# Fitting a nanobody to the ribonuclease VapC

An arginine stood out from a loop in an otherwise mostly helical site on the bacterial ribonuclease VapC, and our starting nanobody met it with CDR3. Every structure and outcome described here was computed, and none was tested at the bench.

Target sequence: MIHLDTSVLVDALTGPRRSARALRRAIEQGERILLSTLVVYEWLRGPRSDEELAAQEALFPRESAVAFGREEAALAATLYRAVRRPRGREIDLAVAACAITHGAQFWTLNSEDFRDVPELALFAPGGA

Starting nanobody: EVQLVESGGGLVQAGGSLRLSCVASGIDIEFKLLAWYRQPPGNERDWVATIFEERTYYADSVKGRFTVSRDNAKNTLYLQMNSLEPEDTATYYCWDNEYDIWGQGTLVTVSS

The two are predicted to dock like this:
Amino acid sequence: MIHLDTSVLVDALTGPRRSARALRRAIEQGERILLSTLVVYEWLRGPRSDEELAAQEALFPRESAVAFGREEAALAATLYRAVRRPRGREIDLAVAACAITHGAQFWTLNSEDFRDVPELALFAPGGA
Amino acid sequence: EVQLVESGGGLVQAGGSLRLSCVASGIDIEFKLLAWYRQPPGNERDWVATIFEERTYYADSVKGRFTVSRDNAKNTLYLQMNSLEPEDTATYYCWDNEYDIWGQGTLVTVSS
């Protein structure tokens, strides 16, 4: 089970689509891919075209997105207090909390920004 | 090598129907995000429809008239075009998200 960060979703579906192959391989291998409602928010507020929105809805319908709920809010607050530099990371920590509460590996292009997050398992897409 | 080959274009009267095919080789279309685009004469390429598994999405201009589908056993993507209008005149392309590759296109001409 893999939770996508917004960075991977954007990099798979827009521009040069550098993450598209890794995403397709994960899907083909039977991995369950999660988006939290926070990732959906970050995706939708960006400059998306109709075809990019259709691509995201085809792969990951927003009605299947996992909620940022009471458990995630409590964990996100704990993570905020545990990391060294939490200011400016509020959304990142909230998304990480969604991954942790679902027992998912976290897939991000910014893995260095998440190495200090306790209990977060990072996904490494380079595995064959 | 990876190739997409469109076919089924031609001349049709307004109100008519056509079915386009896109045969893939060098890749398996299962688990892929696939789309149809069209380029009207003298214009930019426009998005038409997207499919992943059983989920389909359409541009507003074709919604209710066009249907995208696929046959994994034949490694083929389809576009069923009904109630064709002269504004649907274009070269139609299939497209694969993973490799960002296009077919050669098939011309559809809708006469009044």
């Amino acid at each position: 089970m893999i939770h996508l960060d917004t960075s991977v979703l954007v990099d798979a579906l827009t521009g040069p689509r550098r993450s598209a192959r890794a995403l397709r391989r994960a899907i083909e291998q039977g991995e369950r891919i999660l988006l939290s409602t926070l990732v959906v928010y970050e995706w939708l507020r960006g400059p998306r075209s109709d075809e990019e929105l259709a691509a995201q809805e085809a792969l990951f319908p927003r009605e299947s997105a996992v909620a940022f709920g009471r458990e995630e809010a409590a964990l996100a607050a704990t993570l905020y207090r545990a990391v060294r530099r939490p200011r400016g990371r509020e959304i990142d920590l909230a998304v990480a909390a969604c991954a942790i509460t679902h027992g998912a590996q976290f897939w991000t292009l910014n893995s260095e920004d998440f190495r200090d997050v306790p209990e977060l398992a990072l996904f490494a897409p380079g595995g064959a | 090598e990876v190739q997409l080959v469109e076919s089924g274009g031609g001349l049709v009267q307004a109100g008519g129907s056509l079915r386009l095919s896109c045969v893939a080789s060098g890749i398996d279309i299962e688990f892929k995000l696939l789309a149809w685009y069209r380029q009207p004469p003298g214009n930019e390429r426009d998005w038409v429809a997207t499919i992943f598994e059983e989920r389909t999405y359409y541009a507003d201009s074709v919604k209710g008239r066009f249907t995208v589908s696929r046959d994994n056993a034949k490694n083929t993507l389809y576009l069923q075009m009904n109630s064709l209008e002269p504004e649907d005149t274009a070269t139609y392309y299939c497209w694969d998200n993973e490799y960002d590759i296009w077919g050669q296109g098939t011309l559809v001409t809708v006469s009044s």

Numbering runs sequentially along each chain and follows no antibody scheme. That arginine, target Arg17, was contacted by binder Trp95, Asn97 and Asp100. Target Arg21 and Arg24 continued the basic stretch, while the binder's CDR2 lay against a helix carrying target Ala54, Ala55, Ala58 and Leu59. Each round made a swap in the best design so far, the template.

## Round 1: p.Phe52Thr

The p.Phe52Thr variant's predicted engagement with the target faded sharply. In CDR2, Phe52 had rested against target Ile27, Ala58 and Leu59, and with threonine the nanobody could not be placed reliably. A short, partly polar side chain probably could not cover that hydrophobic patch.

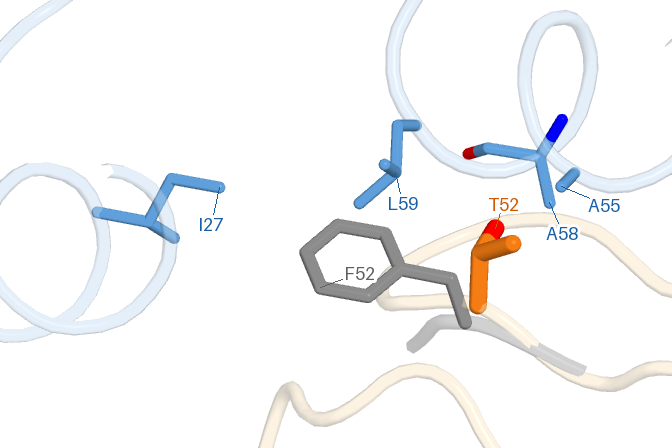
The p.Phe52Thr swap laid onto the template's pose, with the old side chain gray, the new one orange, and target Ile27, Ala55, Ala58 and Leu59 blue. These views use one predicted model apiece and draw its polar contacts as dashes; the discussion ignores those that don't recur across predictions.

## Round 2: p.Leu33Tyr

Our model suggested that p.Leu33Tyr severely hindered recognition. Leu33, in CDR1, had sat against target Ala55 and Leu59, and the variant had no convincing binding mode. I suspect the ring and its hydroxyl were too much for a snug, nonpolar space.

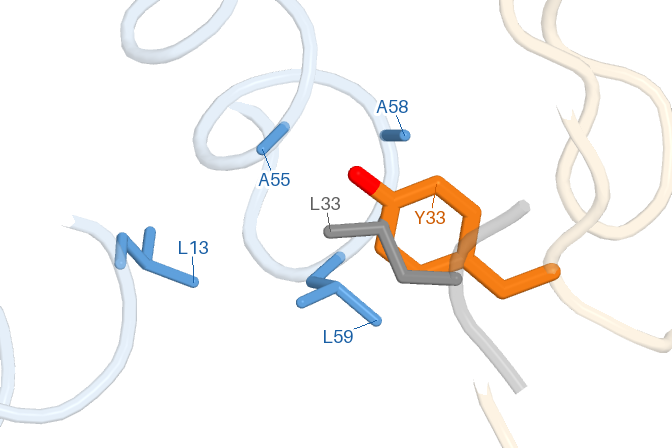
The p.Leu33Tyr swap beside target Leu13, Ala55, Ala58 and Leu59.

## Round 3: p.Asp28Ser

Introducing p.Asp28Ser raised the binder's predicted affinity, and this variant became the template. Asp28 in CDR1 had made no lasting contact, and serine only grazed target Arg24. So faint a contact does not really explain the gain.

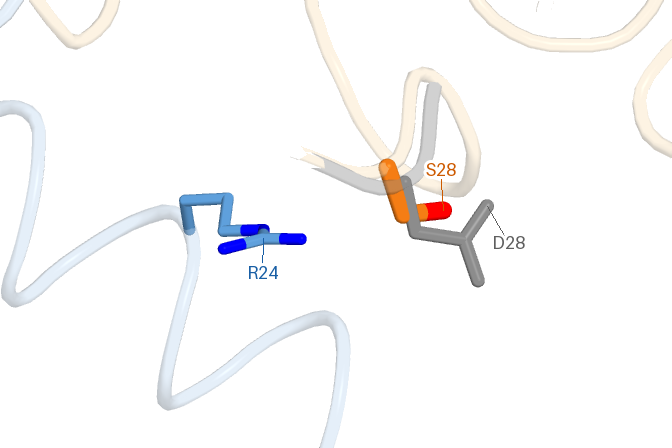
The p.Asp28Ser swap near target Arg24.

## Round 4: p.Glu98Asp

With p.Glu98Asp, modelled engagement weakened, so the glutamate stayed. From CDR3, Glu98 had lain against target Arg21 and Arg24, forming a salt bridge with the latter. Aspartate kept its hold on Arg24 but lost Arg21, presumably because it is one methylene shorter.

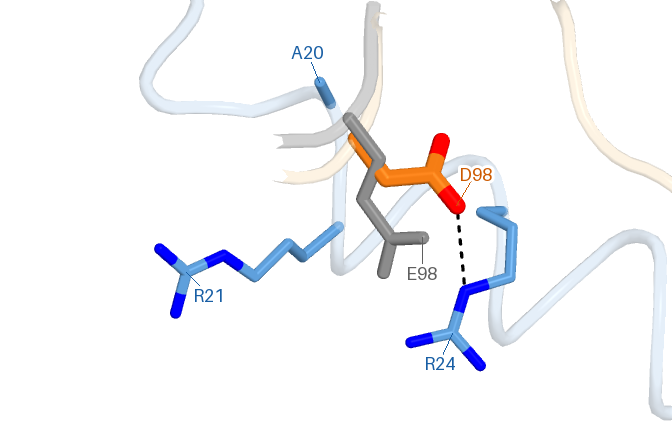
The p.Glu98Asp swap with target Ala20, Arg21 and Arg24.

## Round 5: p.Arg55Met

The model indicated that p.Arg55Met greatly impaired recognition. Arg55 in CDR2 had hydrogen-bonded to the backbone of target Ala58 and Leu59 while leaning on Ala58 and Pro61. Methionine is long and flexible but cannot donate those bonds, which may be why no dependable complex emerged.

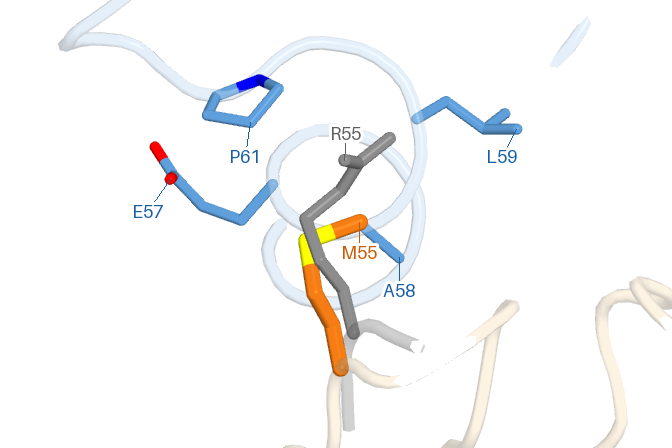
The p.Arg55Met swap with target Glu57, Ala58, Leu59 and Pro61.

## Round 6: p.Leu33Pro

Putting p.Leu33Pro into the binder lowered its expected affinity steeply. Where leucine had fitted against target Ala55 and Leu59, proline left the whole placement uncertain. Its ring reaches less far and constrains the backbone, so it may have both removed packing and distorted CDR1.

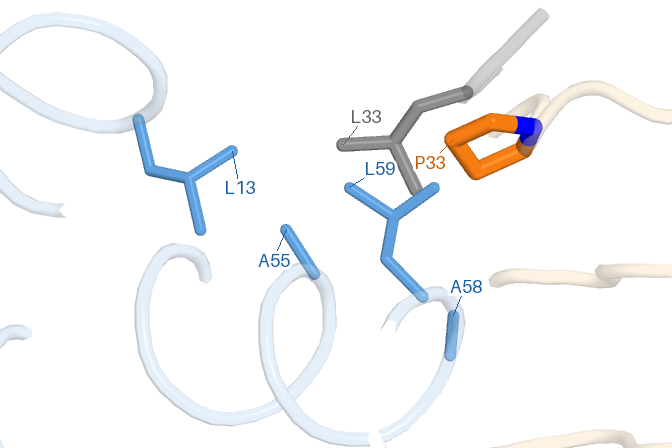
The p.Leu33Pro swap beside target Leu13, Ala55, Ala58 and Leu59.

## Round 7: p.Thr50Ser

Engagement was predicted to fade with p.Thr50Ser, and the swap was not kept. Thr50 in CDR2 had touched target Ala54, whereas serine made no consistent contact. The two differ by a methyl group, which probably supplied the packing against that alanine.

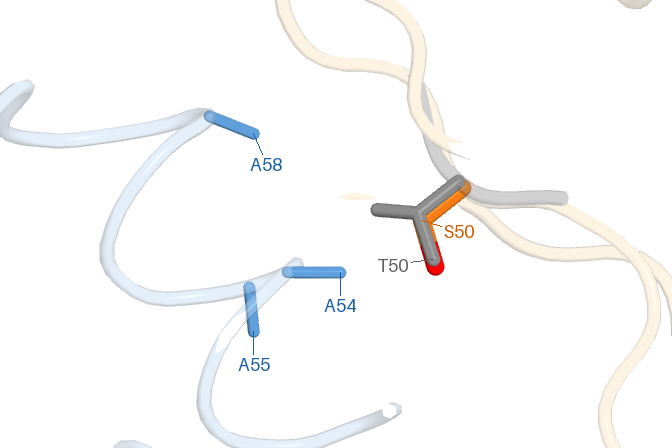
The p.Thr50Ser swap with target Ala54, Ala55 and Ala58.

## Round 8: p.Arg55Asn

In our model, p.Arg55Asn hindered recognition badly. No trustworthy arrangement replaced the one in which binder Arg55 bonded to the backbone of target Ala58 and Leu59. Asparagine can donate hydrogen bonds, but it is uncharged and was probably too short to reach.

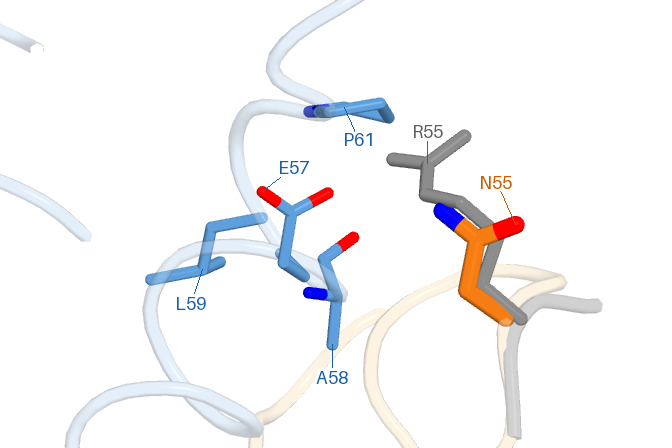
The p.Arg55Asn swap laid onto the template's pose, with target Glu57, Ala58, Leu59 and Pro61.

## Round 9: p.Phe52Asn

Introducing p.Phe52Asn caused a large drop in computed affinity. Without the ring against target Ile27, Ala58 and Leu59, the nanobody found no well-defined position. As with threonine, a small polar group seemed a poor partner for these hydrocarbon side chains.

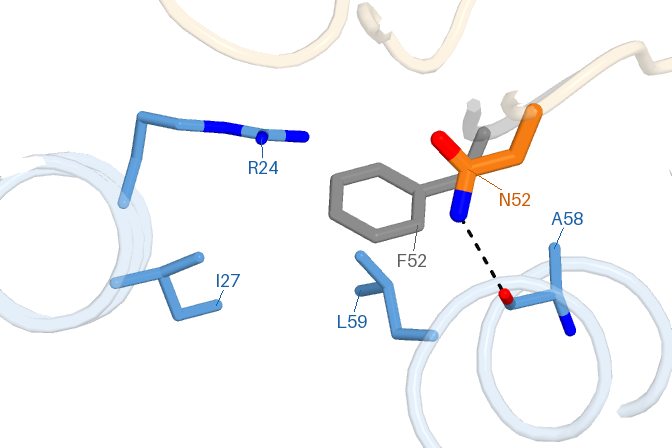
The p.Phe52Asn swap with target Arg24, Ile27, Ala58 and Leu59.

## Round 10: p.Lys32Leu

The p.Lys32Leu variant's predicted engagement intensified, and Leu32 joined Ser28 in the template. Lys32 in CDR1 had pressed against target Arg24, bringing two positive charges close together. Leucine kept the packing without the charge, so relief of repulsion is the likely explanation.

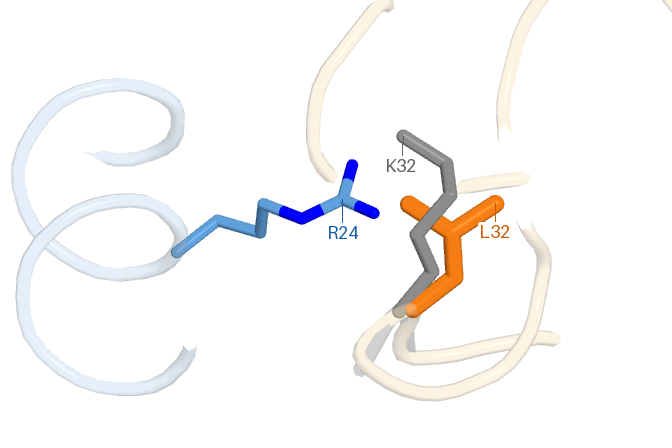
The p.Lys32Leu swap next to target Arg24.

## Round 11: p.Glu98Met

Our model suggested that p.Glu98Met left recognition about the same, and the template kept Glu98. By now that glutamate formed salt bridges with both target Arg21 and Arg24. Methionine gave these up and packed against target Arg24 and Leu59.

Elsewhere, binder Asn97 traded its hydrogen bonds to target Ala12 and Arg17 for one to Glu51, binder Tyr99 met target Arg24, and binder Arg55 lost its bond to the target's Leu59 backbone. The gains and losses may simply have cancelled.

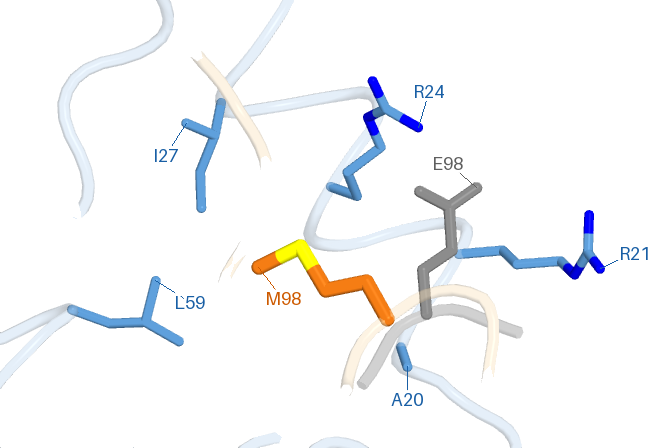
The p.Glu98Met swap with target Ala20, Arg21, Arg24, Ile27 and Leu59.

## Round 12: p.Arg55Asp

Bringing p.Arg55Asp into the binder cut its predicted affinity drastically. Arginine had bonded to the backbone of target Ala58 and Leu59, while aspartate gave no credible docking. A short carboxylate has nothing to donate to backbone carbonyls, and nearby target Glu57 may also have repelled it.

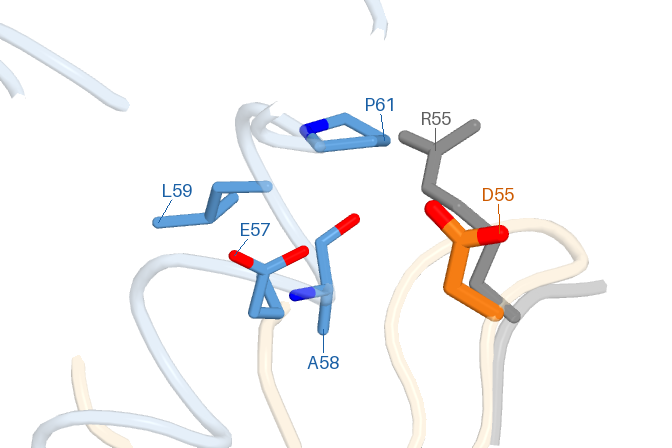
The p.Arg55Asp swap laid onto the template's pose, with target Glu57, Ala58, Leu59 and Pro61.

## Round 13: p.Tyr57Val

Modelled engagement strengthened with p.Tyr57Val, which was carried forward. The binder's Tyr57, in CDR2, had covered target Ala54, Glu57 and Ala58, and valine kept only the alanines. Meanwhile binder Phe31 gained contact with target Arg24, and binder Glu98 with target Ala20. Perhaps the compact side chain let the nanobody settle better across the site.

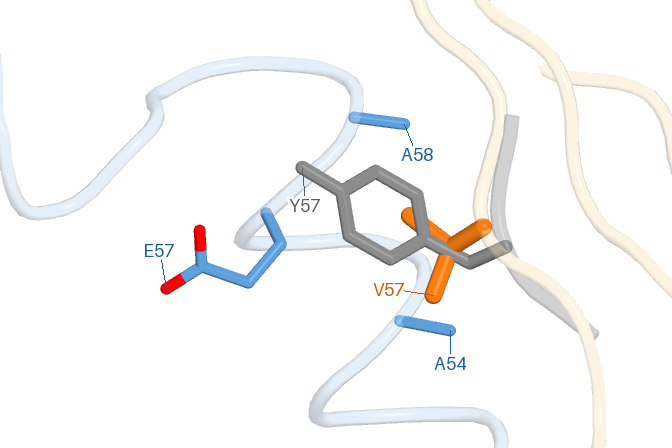
The p.Tyr57Val swap with target Ala54, Glu57 and Ala58.

## Round 14: p.Leu33Phe

According to the model, p.Leu33Phe strongly hindered recognition. Phenylalanine retained leucine's contacts with target Ala55 and Leu59 and added Leu13, while binder Asn97 gained packing against target Arg17. These contacts do not account for the loss, but taken with the tyrosine result, it suggested that an aromatic ring crowded this position.

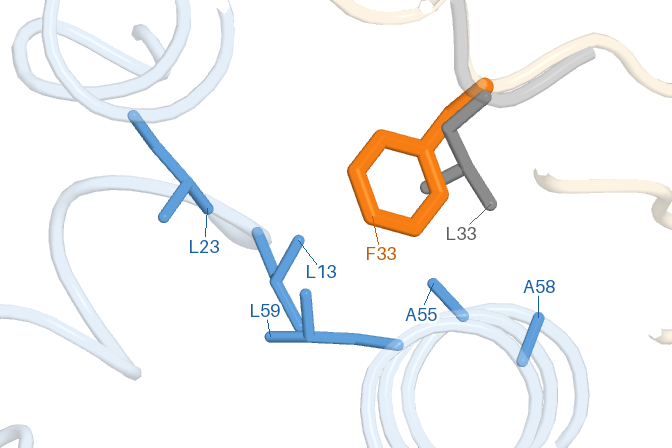
The p.Leu33Phe swap among target Leu13, Leu23, Ala55, Ala58 and Leu59.

## Round 15: p.Leu33Ile

Introducing p.Leu33Ile kept the expected affinity roughly level, and Leu33 remained. Isoleucine met the same target residues, Ala55 and Leu59. The space apparently accepted different branching so long as the side chain stayed aliphatic and of the same size.

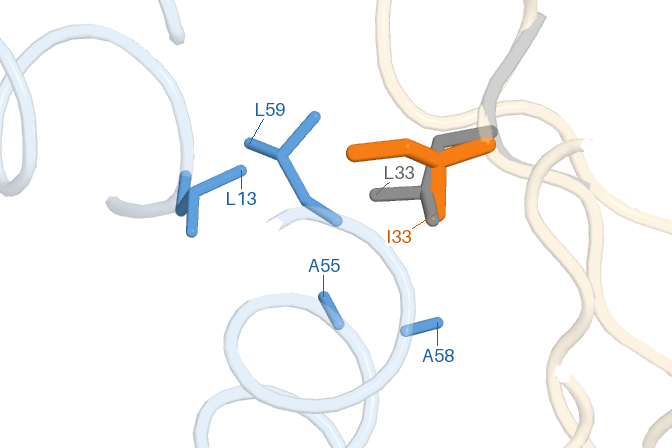
The p.Leu33Ile swap beside target Leu13, Ala55, Ala58 and Leu59.

## Round 16: p.Asn97Asp

The p.Asn97Asp variant's computed engagement declined. Asn97 in CDR3 had hydrogen-bonded to target Arg17 and to the backbone of target Ala12. Aspartate bonded to Arg17 through its own backbone and made a salt bridge with target Arg24, but lost Ala12.

Binder Phe31, Val57 and Glu98 also came away from target Arg24, Ala58 and Ala20, respectively. The new charge pair seemingly did not repay the loss of the amide donor and that packing.

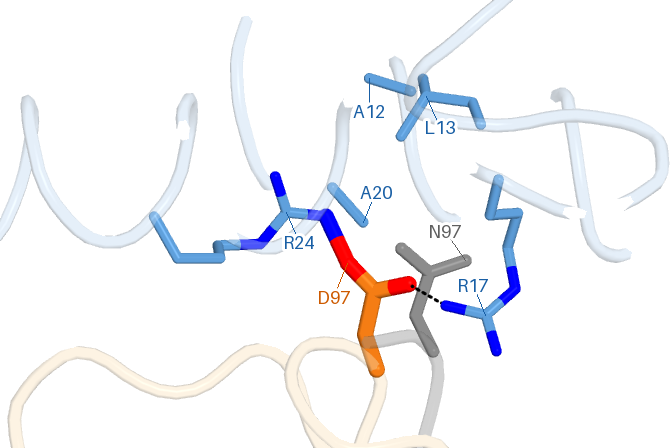
The p.Asn97Asp swap with target Ala12, Leu13, Arg17, Ala20 and Arg24.

## Round 17: p.Phe52Leu

Our model suggested that p.Phe52Leu had little effect on recognition, so Phe52 stayed. Leucine held target Ala58 and Leu59 but let go of Ile27, which binder Phe31 and Glu53 picked up. Binder Leu33 lost its packing against target Leu59, as did binder Glu98 against target Arg24. Set beside threonine and asparagine, this implied that hydrophobic bulk mattered more here than aromaticity.

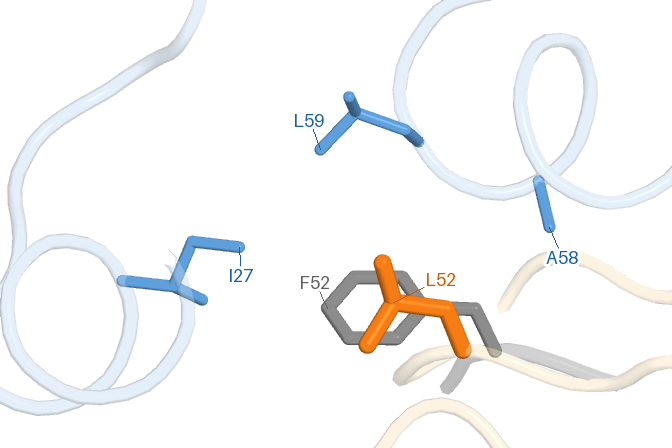
The p.Phe52Leu swap with target Ile27, Ala58 and Leu59.

## Round 18: p.Ile51Tyr

With p.Ile51Tyr in the binder, predicted affinity was essentially unchanged, and the template stood. Ile51 in CDR2 had only brushed target Ala58, and tyrosine made no persistent contact. This side chain probably contributed little to the interface.

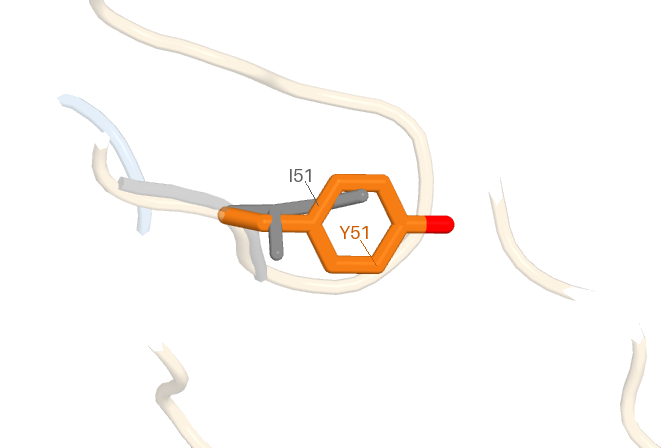
The p.Ile51Tyr swap, with no target residue near enough to draw.

## Round 19: p.Asn97Phe

Engagement was expected to fade with p.Asn97Phe, and Asn97 was retained. The ring lay against target Ala12, Leu13, Arg17 and Ala20, but the hydrogen bonds to Ala12 and Arg17 were gone. Binder Phe31 also lost target Arg24, and binder Glu98 lost target Ala20. Broader packing appeared to be no substitute for a well-placed amide.

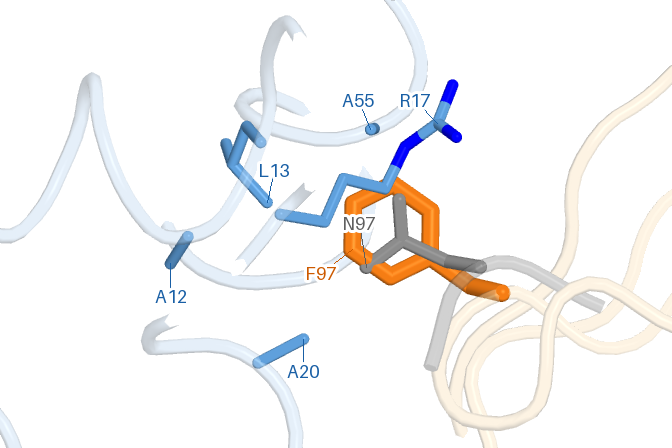
The p.Asn97Phe swap with target Ala12, Leu13, Arg17, Ala20 and Ala55.

## The final design

The best design carried p.Asp28Ser, p.Lys32Leu and p.Tyr57Val. It was predicted to bind far better than the starting nanobody, and its interface was modelled with confidence.

Final nanobody: EVQLVESGGGLVQAGGSLRLSCVASGISIEFLLLAWYRQPPGNERDWVATIFEERTVYADSVKGRFTVSRDNAKNTLYLQMNSLEPEDTATYYCWDNEYDIWGQGTLVTVSS

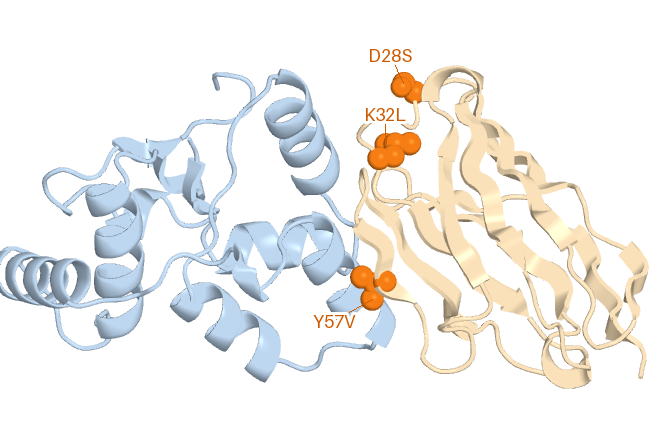
The whole final complex, with the target pale blue, the binder pale orange, and the side chains changed by p.Asp28Ser, p.Lys32Leu and p.Tyr57Val as orange spheres.

## What VapC wants from a binder

The predictions favored a closely fitted core around target Ala55, Ala58 and Leu59, carried by binder positions 33, 52 and 55. Position 33 suited leucine or isoleucine, and position 52 a substantial hydrophobe such as phenylalanine or leucine. At 55, nothing tried could replace arginine, probably because it combined reach with hydrogen-bond donors. Beside target Ala54, where framework Trp47 also lay, the predictions preferred threonine to serine at binder position 50 and valine to tyrosine at 57.

Along the target's basic stretch, they favored an uncharged leucine at binder position 32 against target Arg24, serine over aspartate at 28, and asparagine at 97 to link target Ala12 and Arg17. Position 98 seemed to need length more than charge, since methionine matched glutamate while aspartate fell short. Binder Trp95 and Asp100 still contacted target Arg17 at the end, though neither was varied.

The changes to avoid, by these predictions, were aromatics or proline at binder position 33, small polar residues at 52, loss of the arginine at 55, a positive charge at 32, and trading the amide at 97 for an acid or a ring.